Scientist: The target is the Activator of Hsp90 ATPase homologue 1/2-like C-terminal domain-containing protein from Actinomycetes. What problem does its surface pose for a small helical binder?

Target sequence: MSPVPTGRLLRTAVGSDLVLPRTFRAPVADVWASITEPERTARWFGPWEGEGAPGRTVKVRMVFEDEEPWFDLRIDACEPPRRLAVSSVDEFGSWRLELLLSEHRGTTELRFVHHLDDEDSIGEVGPGWEYYLDLLTASRDGSPAPDFDDYYPSMKAHYAGLAAATGRQSESEQE

Starting binder: PNYTDEELEEVMKEIFSGAPSYRIRARRLMAVAEDMSKEDLRALFERYPDYFSEKEQREALNQ

Structure prediction before any mutation:
């Protein structure tokens, strides 16, 4: 069964955002633990080491990549239990990410935001975040881990099509 | 250019296999490009036209 893309492209006055939603039947504090505690992030992204505070840089081991590379990840903001902003930039690309949580009646919504430097890369970037966010879901509910081969290249055309669209996205975003 | 079709397929595996993150695939492309002639890189891009953007191709060919 092939996964269905969830991400959207939002264009704003300051840039372009890839936005992916997820919903969990859990309290916000529990979902916050999934995205901030090293033993929890290890289940869907990678464990991290260092001082996890705003203005500091931690090292994340990307254990779902074959080479398991270490990336530096700067913590730009940490407002428990609702907002984590992190960034990592090198010569091969950038992550400027926000993870926003909101809770209503025992359900927590995650809004994953990637502030894009280059919209033309969204076809390469989008499938990766769909995969990682589905790993997060699987790590929490015990469902089978996703296989990246089900996401790429199959989702590439969907995401590239979002970047090709013009005009109409901006009007709906301003509600 | 001395890459067979089978050797180009192995290059694709080296770039894309087990690499969900675009930053990793981009790094792998540049590493592969260091060891391939421009003629062989163009052959790779021509054989797999849907896998590499114009920007990626320019960056790989210009190193």
């Amino acid at each position: 069964m092939s996964p269905v893309p969830t991400g959207r492209l939002l264009r704003t006055a300051v840039g372009s955002d890839l936005v992916l939603p997820r919903t969990f039947r859990a309290p916000v504090a529990d979902v916050w633990a999934s995205i901030t505690e090293p033993e929890r992030t290890a289940r869907w992204f990678g464990p991290w080491e260092g001082e996890g505070a705003p203005g500091r840089t931690v090292k994340v081991r990307m254990v779902f990549e074959d080479e398991e590379p270490w990336f530096d990840l700067r913590i730009d903001a940490c407002e428990p239990p609702r907002r984590l902003a992190v960034s990592s930039v090198d010569e091969f690309g950038s992550w400027r990410l926000e993870l926003l949580l909101s809770e209503h009646r025992g359900t927590t919504e995650l809004r994953f935001v990637h502030h894009l430097d280059d919209e033309d890369s969204i076809g390469e970037v989008g499938p990766g975040w769909e995969y990682y966010l589905d790993l997060l879901t699987a790590s929490r509910d015990g469902s089978p881990a996703p296989d990246f081969d089900d996401y790429y290249p199959s989702m590439k055309a969907h995401y590239a099509g979002l970047a090709a669209a013009t005009g109409r996205q901006s009007e709906s975003e301003q509600e | 250019p001395n890459y067979t079709d089978e050797e180009l397929e192995e290059v694709m595996k080296e770039i894309f296999s087990g690499a969900p993150s675009y930053r990793i695939r981009a790094r792998r492309l540049m590493a592969v490009a260091e060891d391939m002639s421009k003629e062989d890189l163009r052959a790779l891009f021509e054989r797999y036209p849907d896998y590499f953007s114009e920007k990626e191709q320019r960056e790989a060919l210009n190193q």

Colleague: Its site mixes acid with aromatic rings. The target's E65, D66 and E67 lie in a loop, D90 on a strand and E124 on a helix, with F71, F92, W95, Y132, F148 and Y152 among them. A binder must answer the charges and still cover the rings. In the starting pose, the binder's helix 2 and the loop before it do much of that work. Everything here, structures and binding effects alike, is computed, not measured.

Scientist: Take helix 2 and helix 4 first. Would R27E, F52D and K55R together disrupt binding to the target?

Colleague: Yes, binding is predicted to be badly disrupted, so the starting design remains the running best. There, R27 lies against the target's F92, F52 just grazes K156, and K55 forms a salt bridge with D118. The mutant has no trustworthy modelled pose, so its new contacts can't be read. R27E does put negative charge near an acidic surface, a possible cost, but three mutations share the result.

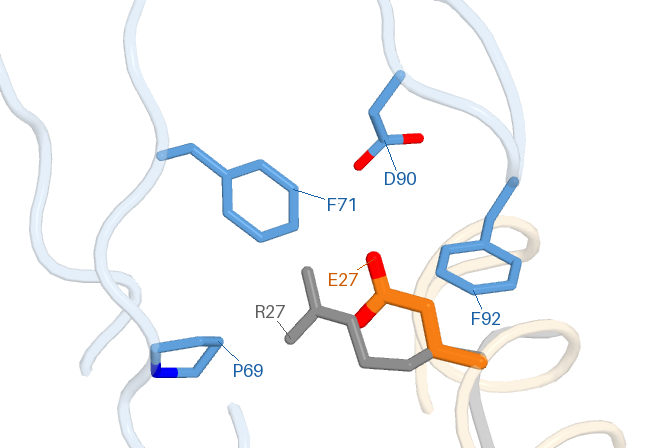
Close-up of R27E, with the old side chain gray, the new one orange and the target's P69, F71, D90 and F92 blue, the variant laid onto the earlier design's pose. Here and below, any dashes link polar atoms that lie close in one sampled model; the text goes by what most predictions agree on, which may be fewer bonds.

Scientist: What would you expect if R25K, also on helix 2, were applied to the running best?

Colleague: Expect much weaker binding, by prediction; the starting design stays. R25 pairs with the target's E124, reaches that residue's backbone with a side-chain hydrogen bond, and rests on Y152. K25 keeps the salt bridge and gains a hydrogen bond to Y152, but loses the backbone contact and the packing. Positive charge alone is probably not enough; arginine's larger, flatter end seems to matter.

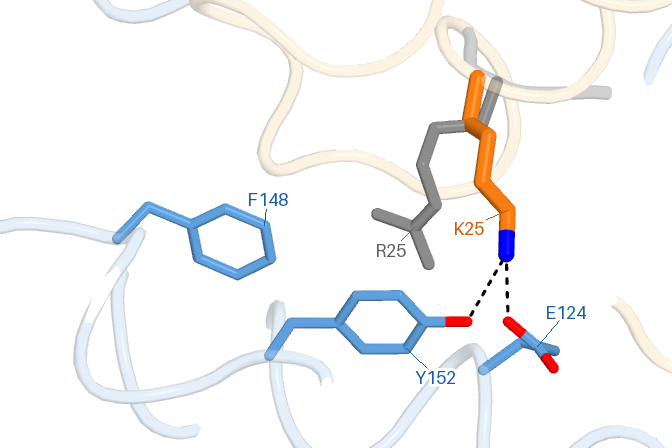
Close-up of R25K with the target's E124, F148 and Y152.

Scientist: If the F16M, P20L, R23H mutant were made, would it lose grip on the target?

Colleague: Yes, its grip is predicted to loosen, plainly though not drastically, and the starting design is kept. M16, on helix 1, still packs against the target's Y152. L20, in the loop, keeps P20's contacts with E65, Y131, Y132 and F148 and adds F64. H23, on helix 2, still touches F71, G93 and W95 but gives up the hydrogen bonds to S88 and the salt bridge with D90. Those losses may contribute, but the trio can't be untangled.

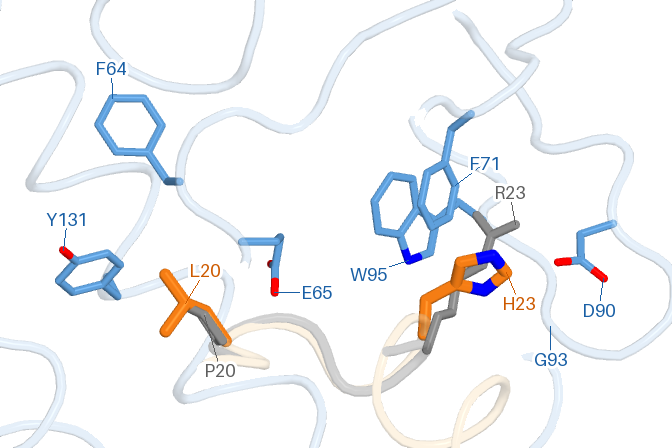
Close-up of R23H and P20L with the target's F64, E65, F71, D90, G93, W95 and Y131.

Scientist: Would A26V, a small change on helix 2, disrupt binding to the target?

Colleague: Yes, severely, according to the prediction, so nothing changes in the running best. A26 only brushes the target's F92, and V26 has no reliable pose to inspect. The contacts don't explain so large a drop. One possibility lies inside the binder: valine, branched next to the backbone, suits a helix less well than alanine.

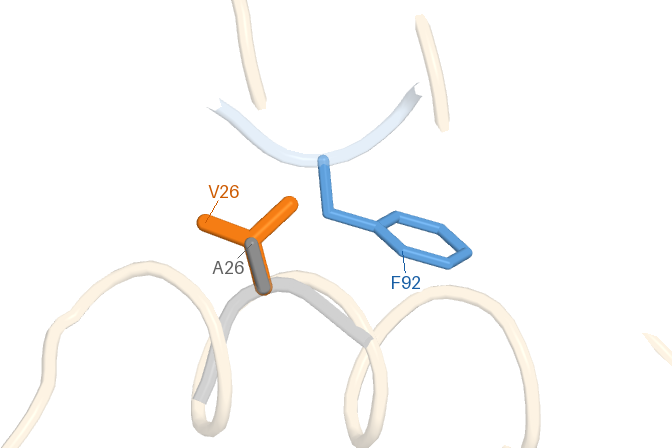
Close-up of A26V with the target's F92, the variant laid onto the earlier design's pose.

Scientist: What would you expect if Y48F were applied to the loop before helix 4?

Colleague: Expect stronger binding, the predictions say, by a plain margin. Y48F becomes the running best. Neither Y48 nor F48 holds a steady contact with the target; the mutation just removes a hydroxyl. Nearby, the backbone of the binder's Y51 gains a hydrogen bond to the target's Y152. That may help, but the contacts don't show how residue 48 brings it about.

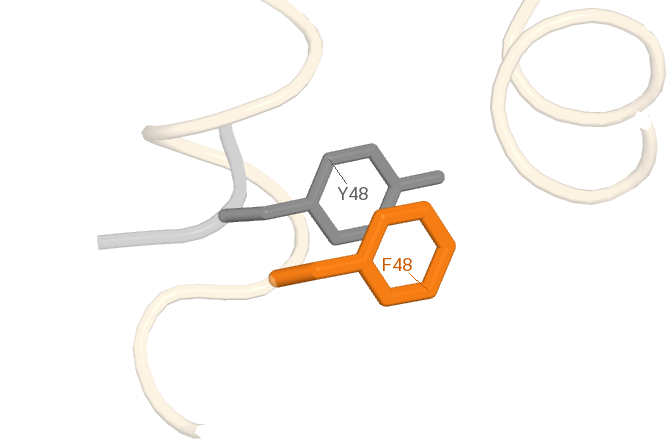
Close-up of Y48F, where no target residue is close enough to be drawn.

Scientist: On that new background, if F16Y, A19G and Y51M were made together, would the mutant lose grip?

Colleague: Yes, its grip is predicted to loosen greatly, and the Y48F design stays. Y16 still packs on the target's Y152, and G19 still makes only slight contact with E65 and F148. M51, in the loop, keeps Y51's packing on Y152 and P153, but its backbone hydrogen bond moves from Y152 to K156. With so much retained, the contacts don't account for the size of the loss.

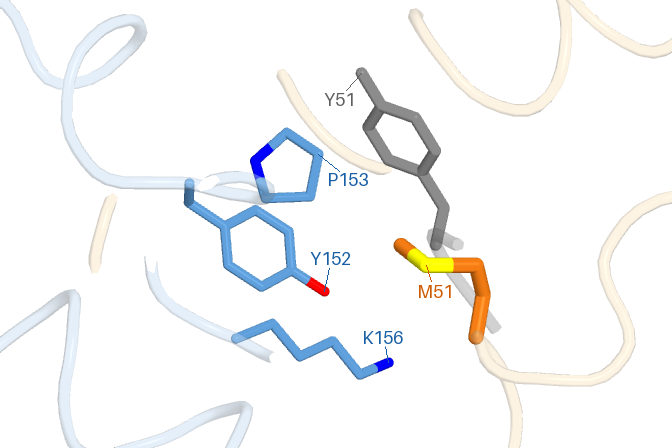
Close-up of Y51M with the target's Y152, P153 and K156.

Scientist: Would P20W, R25E and R27S together disrupt binding to the target?

Colleague: Yes, a large disruption is predicted, and Y48F remains the running best. W20 spreads over much more of the target than P20 did, reaching W95, V125, G128 and W129, but the whole pose shifts. R25's salt bridge with the target's E124 becomes E25 facing a like charge, while S27 loses R27's contact with F92. The repulsion at E124 is a likely penalty, though its share can't be isolated.

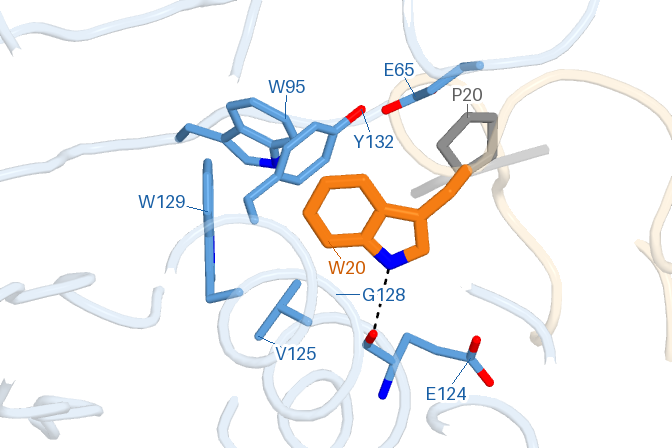
Close-up of P20W with the target's E65, W95, E124, V125, G128, W129 and Y132, the old binder laid onto the new pose.

Scientist: D50E keeps the charge and adds a little length. What would you expect from it in that loop?

Colleague: Expect much weaker binding, as modelled, so Y48F stays in front. D50 meets the target's K156 through its backbone, not its acidic side chain. E50 has no dependable pose, so what happens to that hydrogen bond is unknown. The contacts leave this sensitivity unexplained.

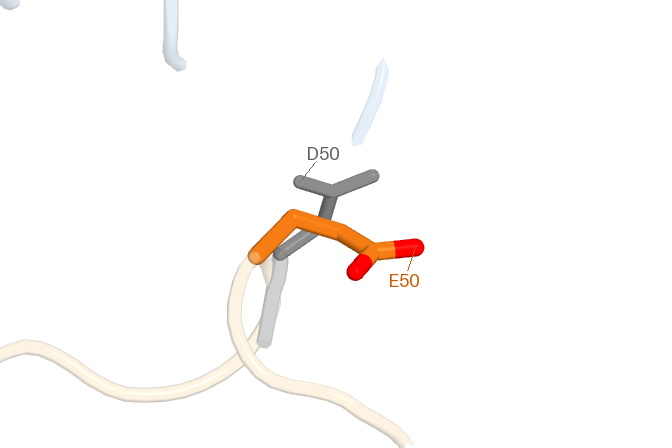
Close-up of D50E, where no target residue is close enough to be drawn, the variant laid onto the earlier design's pose.

Scientist: If A26M, R28K and E56M were combined, would the mutant lose grip on the target?

Colleague: No, its grip is predicted to tighten, plainly. All three mutations join Y48F in the running best. M26 still only grazes the target's F92. On the same helix, K28 pairs with D66, where R28 paired with E67. On helix 4, E56 sat near E124 with the same charge; M56 packs against it instead. Removing that repulsion probably helps, but the gain belongs to the trio.

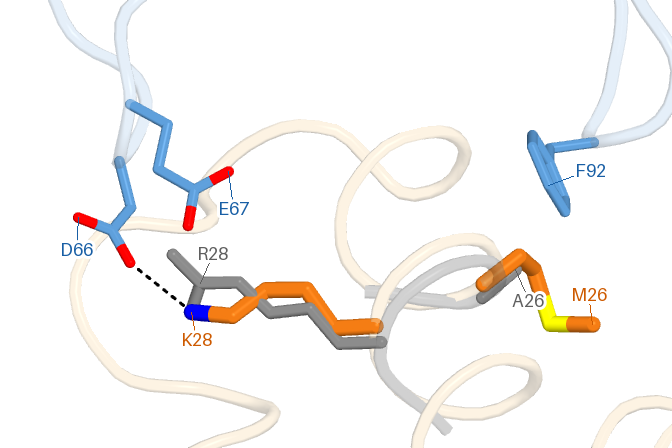
Close-up of R28K and A26M with the target's D66, E67 and F92.

Scientist: An aromatic ring might suit F92. Would R27W disrupt binding to the target?

Colleague: Yes, binding is predicted to suffer badly, and the running best is unchanged. R27 already packs on the target's F92. W27 offers a large ring but no positive charge, a probable drawback beside so much acid. Its pose is too uncertain to show whether it reaches F92 at all.

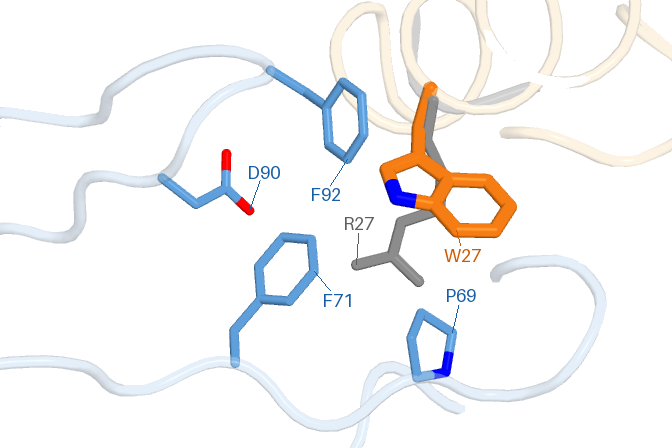
Close-up of R27W with the target's P69, F71, D90 and F92, the variant laid onto the earlier design's pose.

Scientist: R23 looks like an anchor. What would you expect if R23N were applied?

Colleague: Expect roughly unchanged binding, on the predictions; R23 is retained. R23 covers the target's F71, S88, G93, S94 and W95, hydrogen-bonds to S88 and pairs with D90. N23 packs on D90 alone. However, the binder's R27 now forms a salt bridge with D90, and M26 packs on F92. Those gains may offset the loss, so a long contact list needn't mean an indispensable residue.

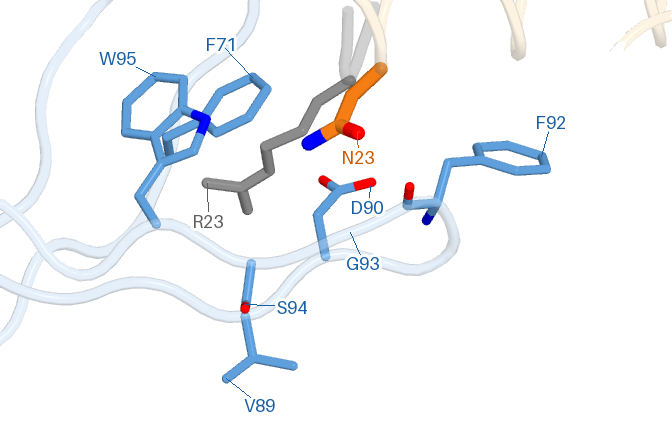
Close-up of R23N with the target's F71, V89, D90, F92, G93, S94 and W95.

Scientist: If R23V came with D50V and S53Y, would that mutant lose grip?

Colleague: Yes, a large loss of grip is predicted, leaving the running best as it was. Besides R23's contacts, the design has D50's backbone hydrogen bond to the target's K156 and S53's packing on E124, both from the loop. No replacement has a trustworthy pose. Since R23N was tolerated, losing R23's contacts doesn't obviously explain this, and the three can't be separated.

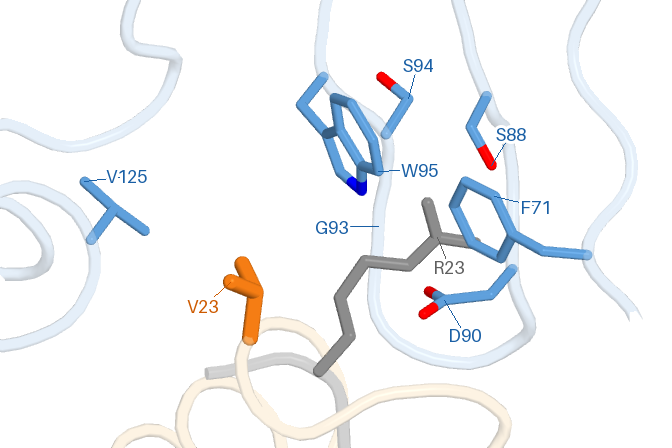
Close-up of R23V with the target's F71, S88, D90, G93, S94, W95 and V125.

Scientist: Would M26R, Y51K and K55E together disrupt binding to the target?

Colleague: Yes, strongly, by prediction, and the running best holds. The binder takes a different pose. R26 barely meets the target's D66. K51 leaves Y152 and P153 for F92. K55's salt bridge with D118 is replaced by E55 near E67, acid against acid. That charge reversal is a plausible cost, but again one of three changes.

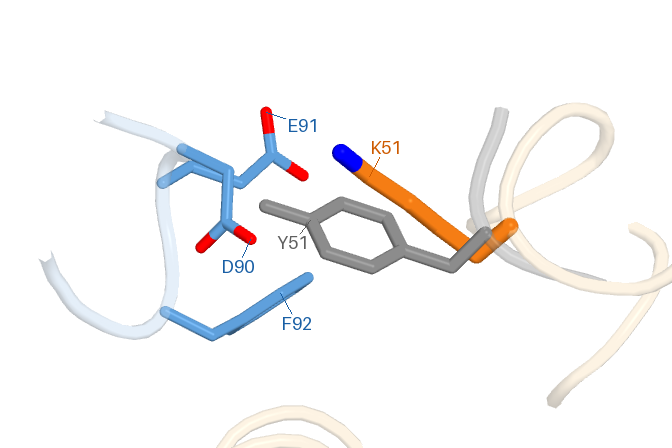
Close-up of Y51K with the target's D90, E91 and F92, the old binder laid onto the new pose.

Scientist: I24 is greasy and sits on helix 2 near acid. What would you expect if I24T were applied?

Colleague: Expect stronger binding, with a plain predicted gain, and I24T enters the running best. I24 packs on the target's E65 and F71; T24 trades that for a hydrogen bond to E65. A small polar side chain probably suits the acid better. Around it, M26 now packs on F92, and R27's side chain hydrogen-bonds to D66's backbone. This mutation was made alone, so the gain is its own.

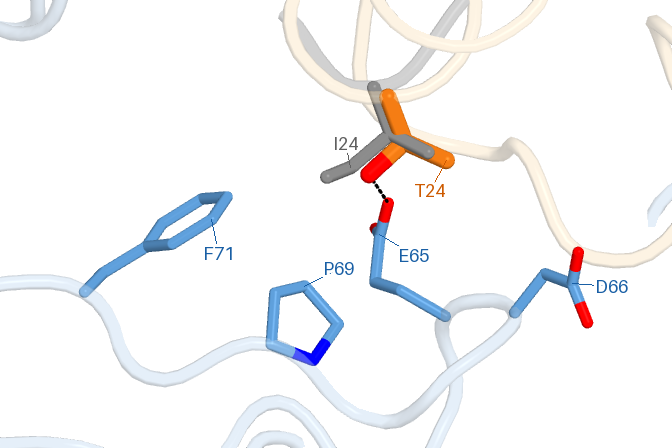
Close-up of I24T with the target's E65, D66, P69 and F71.

Scientist: If the R25N mutant were made on this background, would it lose grip on the target?

Colleague: Yes, its grip is predicted to loosen greatly, so R25 stays. In the running best, R25's side chain hydrogen-bonds to the backbone of the target's E124 and packs on Y152. N25 holds no steady contact, probably because it is shorter, and it is also uncharged. Nearby, G18 loses its backbone hydrogen bond to D66, and P20 loses E65 and Y132.

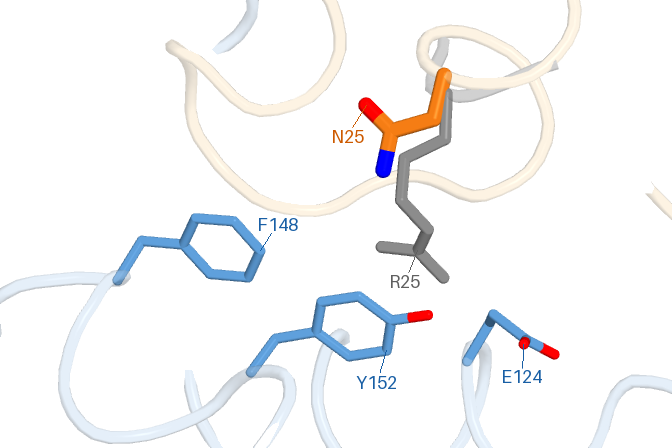
Close-up of R25N with the target's E124, F148 and Y152.

Scientist: Would S21M, in the loop leading into helix 2, disrupt binding to the target?

Colleague: Yes, a large disruption is predicted, and S21 is kept. S21 hydrogen-bonds to the target's E65 through both backbone and side chain. M21 instead packs on G128, W129 and Y132, and the pose shifts, costing R27 its contacts with D66 and E67. Methionine is bulkier and its side chain can't replace serine's hydrogen bond, which likely explains much of the loss.

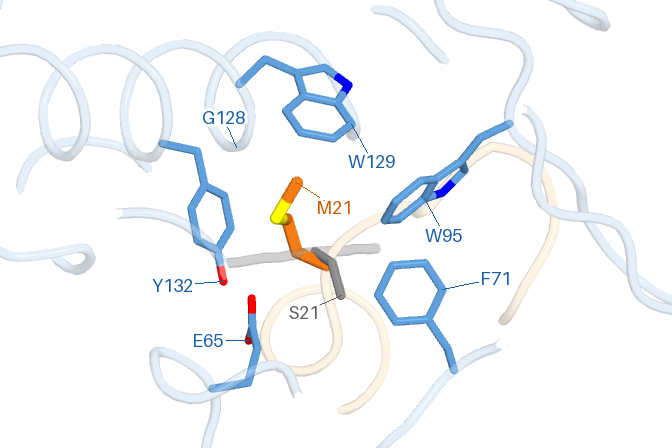
Close-up of S21M with the target's E65, F71, W95, G128, W129 and Y132.

Scientist: What would you expect if M26I, K28R and F52S were applied together?

Colleague: Expect much weaker binding, as predicted; the I24T design remains the running best. I26 still packs on the target's F92. R28 pairs with E67 where K28 paired with D66, and S52 gains a backbone hydrogen bond to K156. R27 loses its hydrogen bond to D66's backbone. The contacts look nearly as rich as before, so they don't explain the drop.

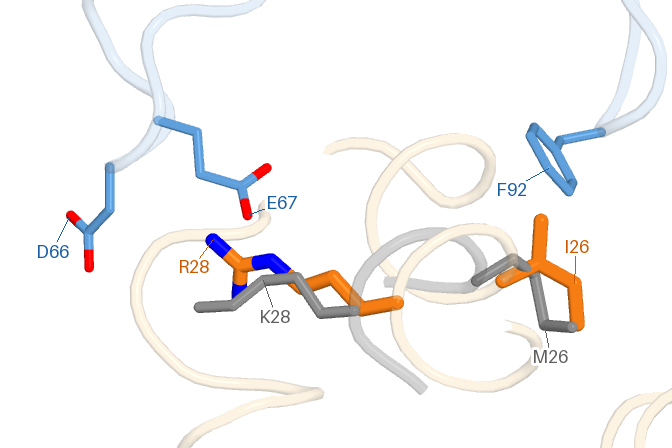
Close-up of K28R and M26I with the target's D66, E67 and F92.

Scientist: So which design finishes as the overall best?

Colleague: The one completed by I24T, which also carries Y48F, A26M, R28K and E56M. It is predicted to bind far better than the starting design, through a confidently modelled interface. Whether it really binds is unknown.

Final binder: PNYTDEELEEVMKEIFSGAPSYRTRMRKLMAVAEDMSKEDLRALFERFPDYFSEKMQREALNQ

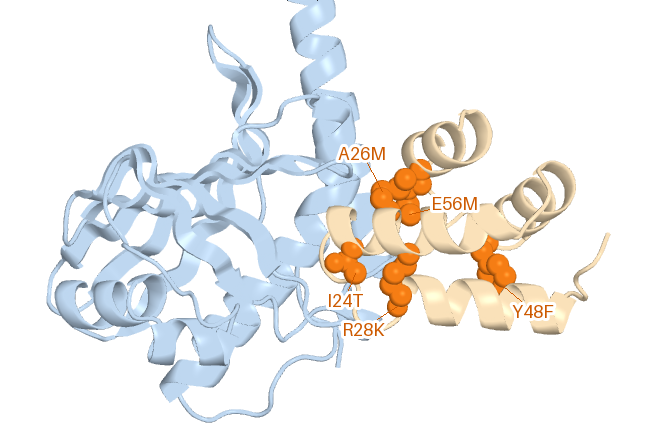
The whole final complex, target pale blue and binder pale orange, with the side chains that differ from the start as orange spheres.

Scientist: What, then, does this target want from a binder?

Colleague: The predictions favor a positively charged helix 2 with small polar residues at its start. R25 is the clearest requirement: lysine and asparagine each fail alone, so keep arginine against E124 and Y152. Keep R27 too, near F92, D66 and E67; tryptophan fails alone, and glutamate and serine fail in company. Position 23 is more forgiving, since asparagine is tolerated there.

Near E65, the predictions favor serine at 21 and threonine at 24, small side chains that can hydrogen-bond. M26, K28 and M56 arrived together, so their separate worth is unproven, though M56 does relieve a like charge near E124. Valine at 26 failed alone on an earlier background.

In the loops, keep D50, whose sensitivity is unexplained, and F48, which helps without touching the target. P20 and Y51 cover target rings, and their replacements failed only in groups, so keeping them is the cautious choice. Above all, avoid adding acid beside E65, D66, E67 or E124, and don't trade a well-placed polar contact for bulk alone.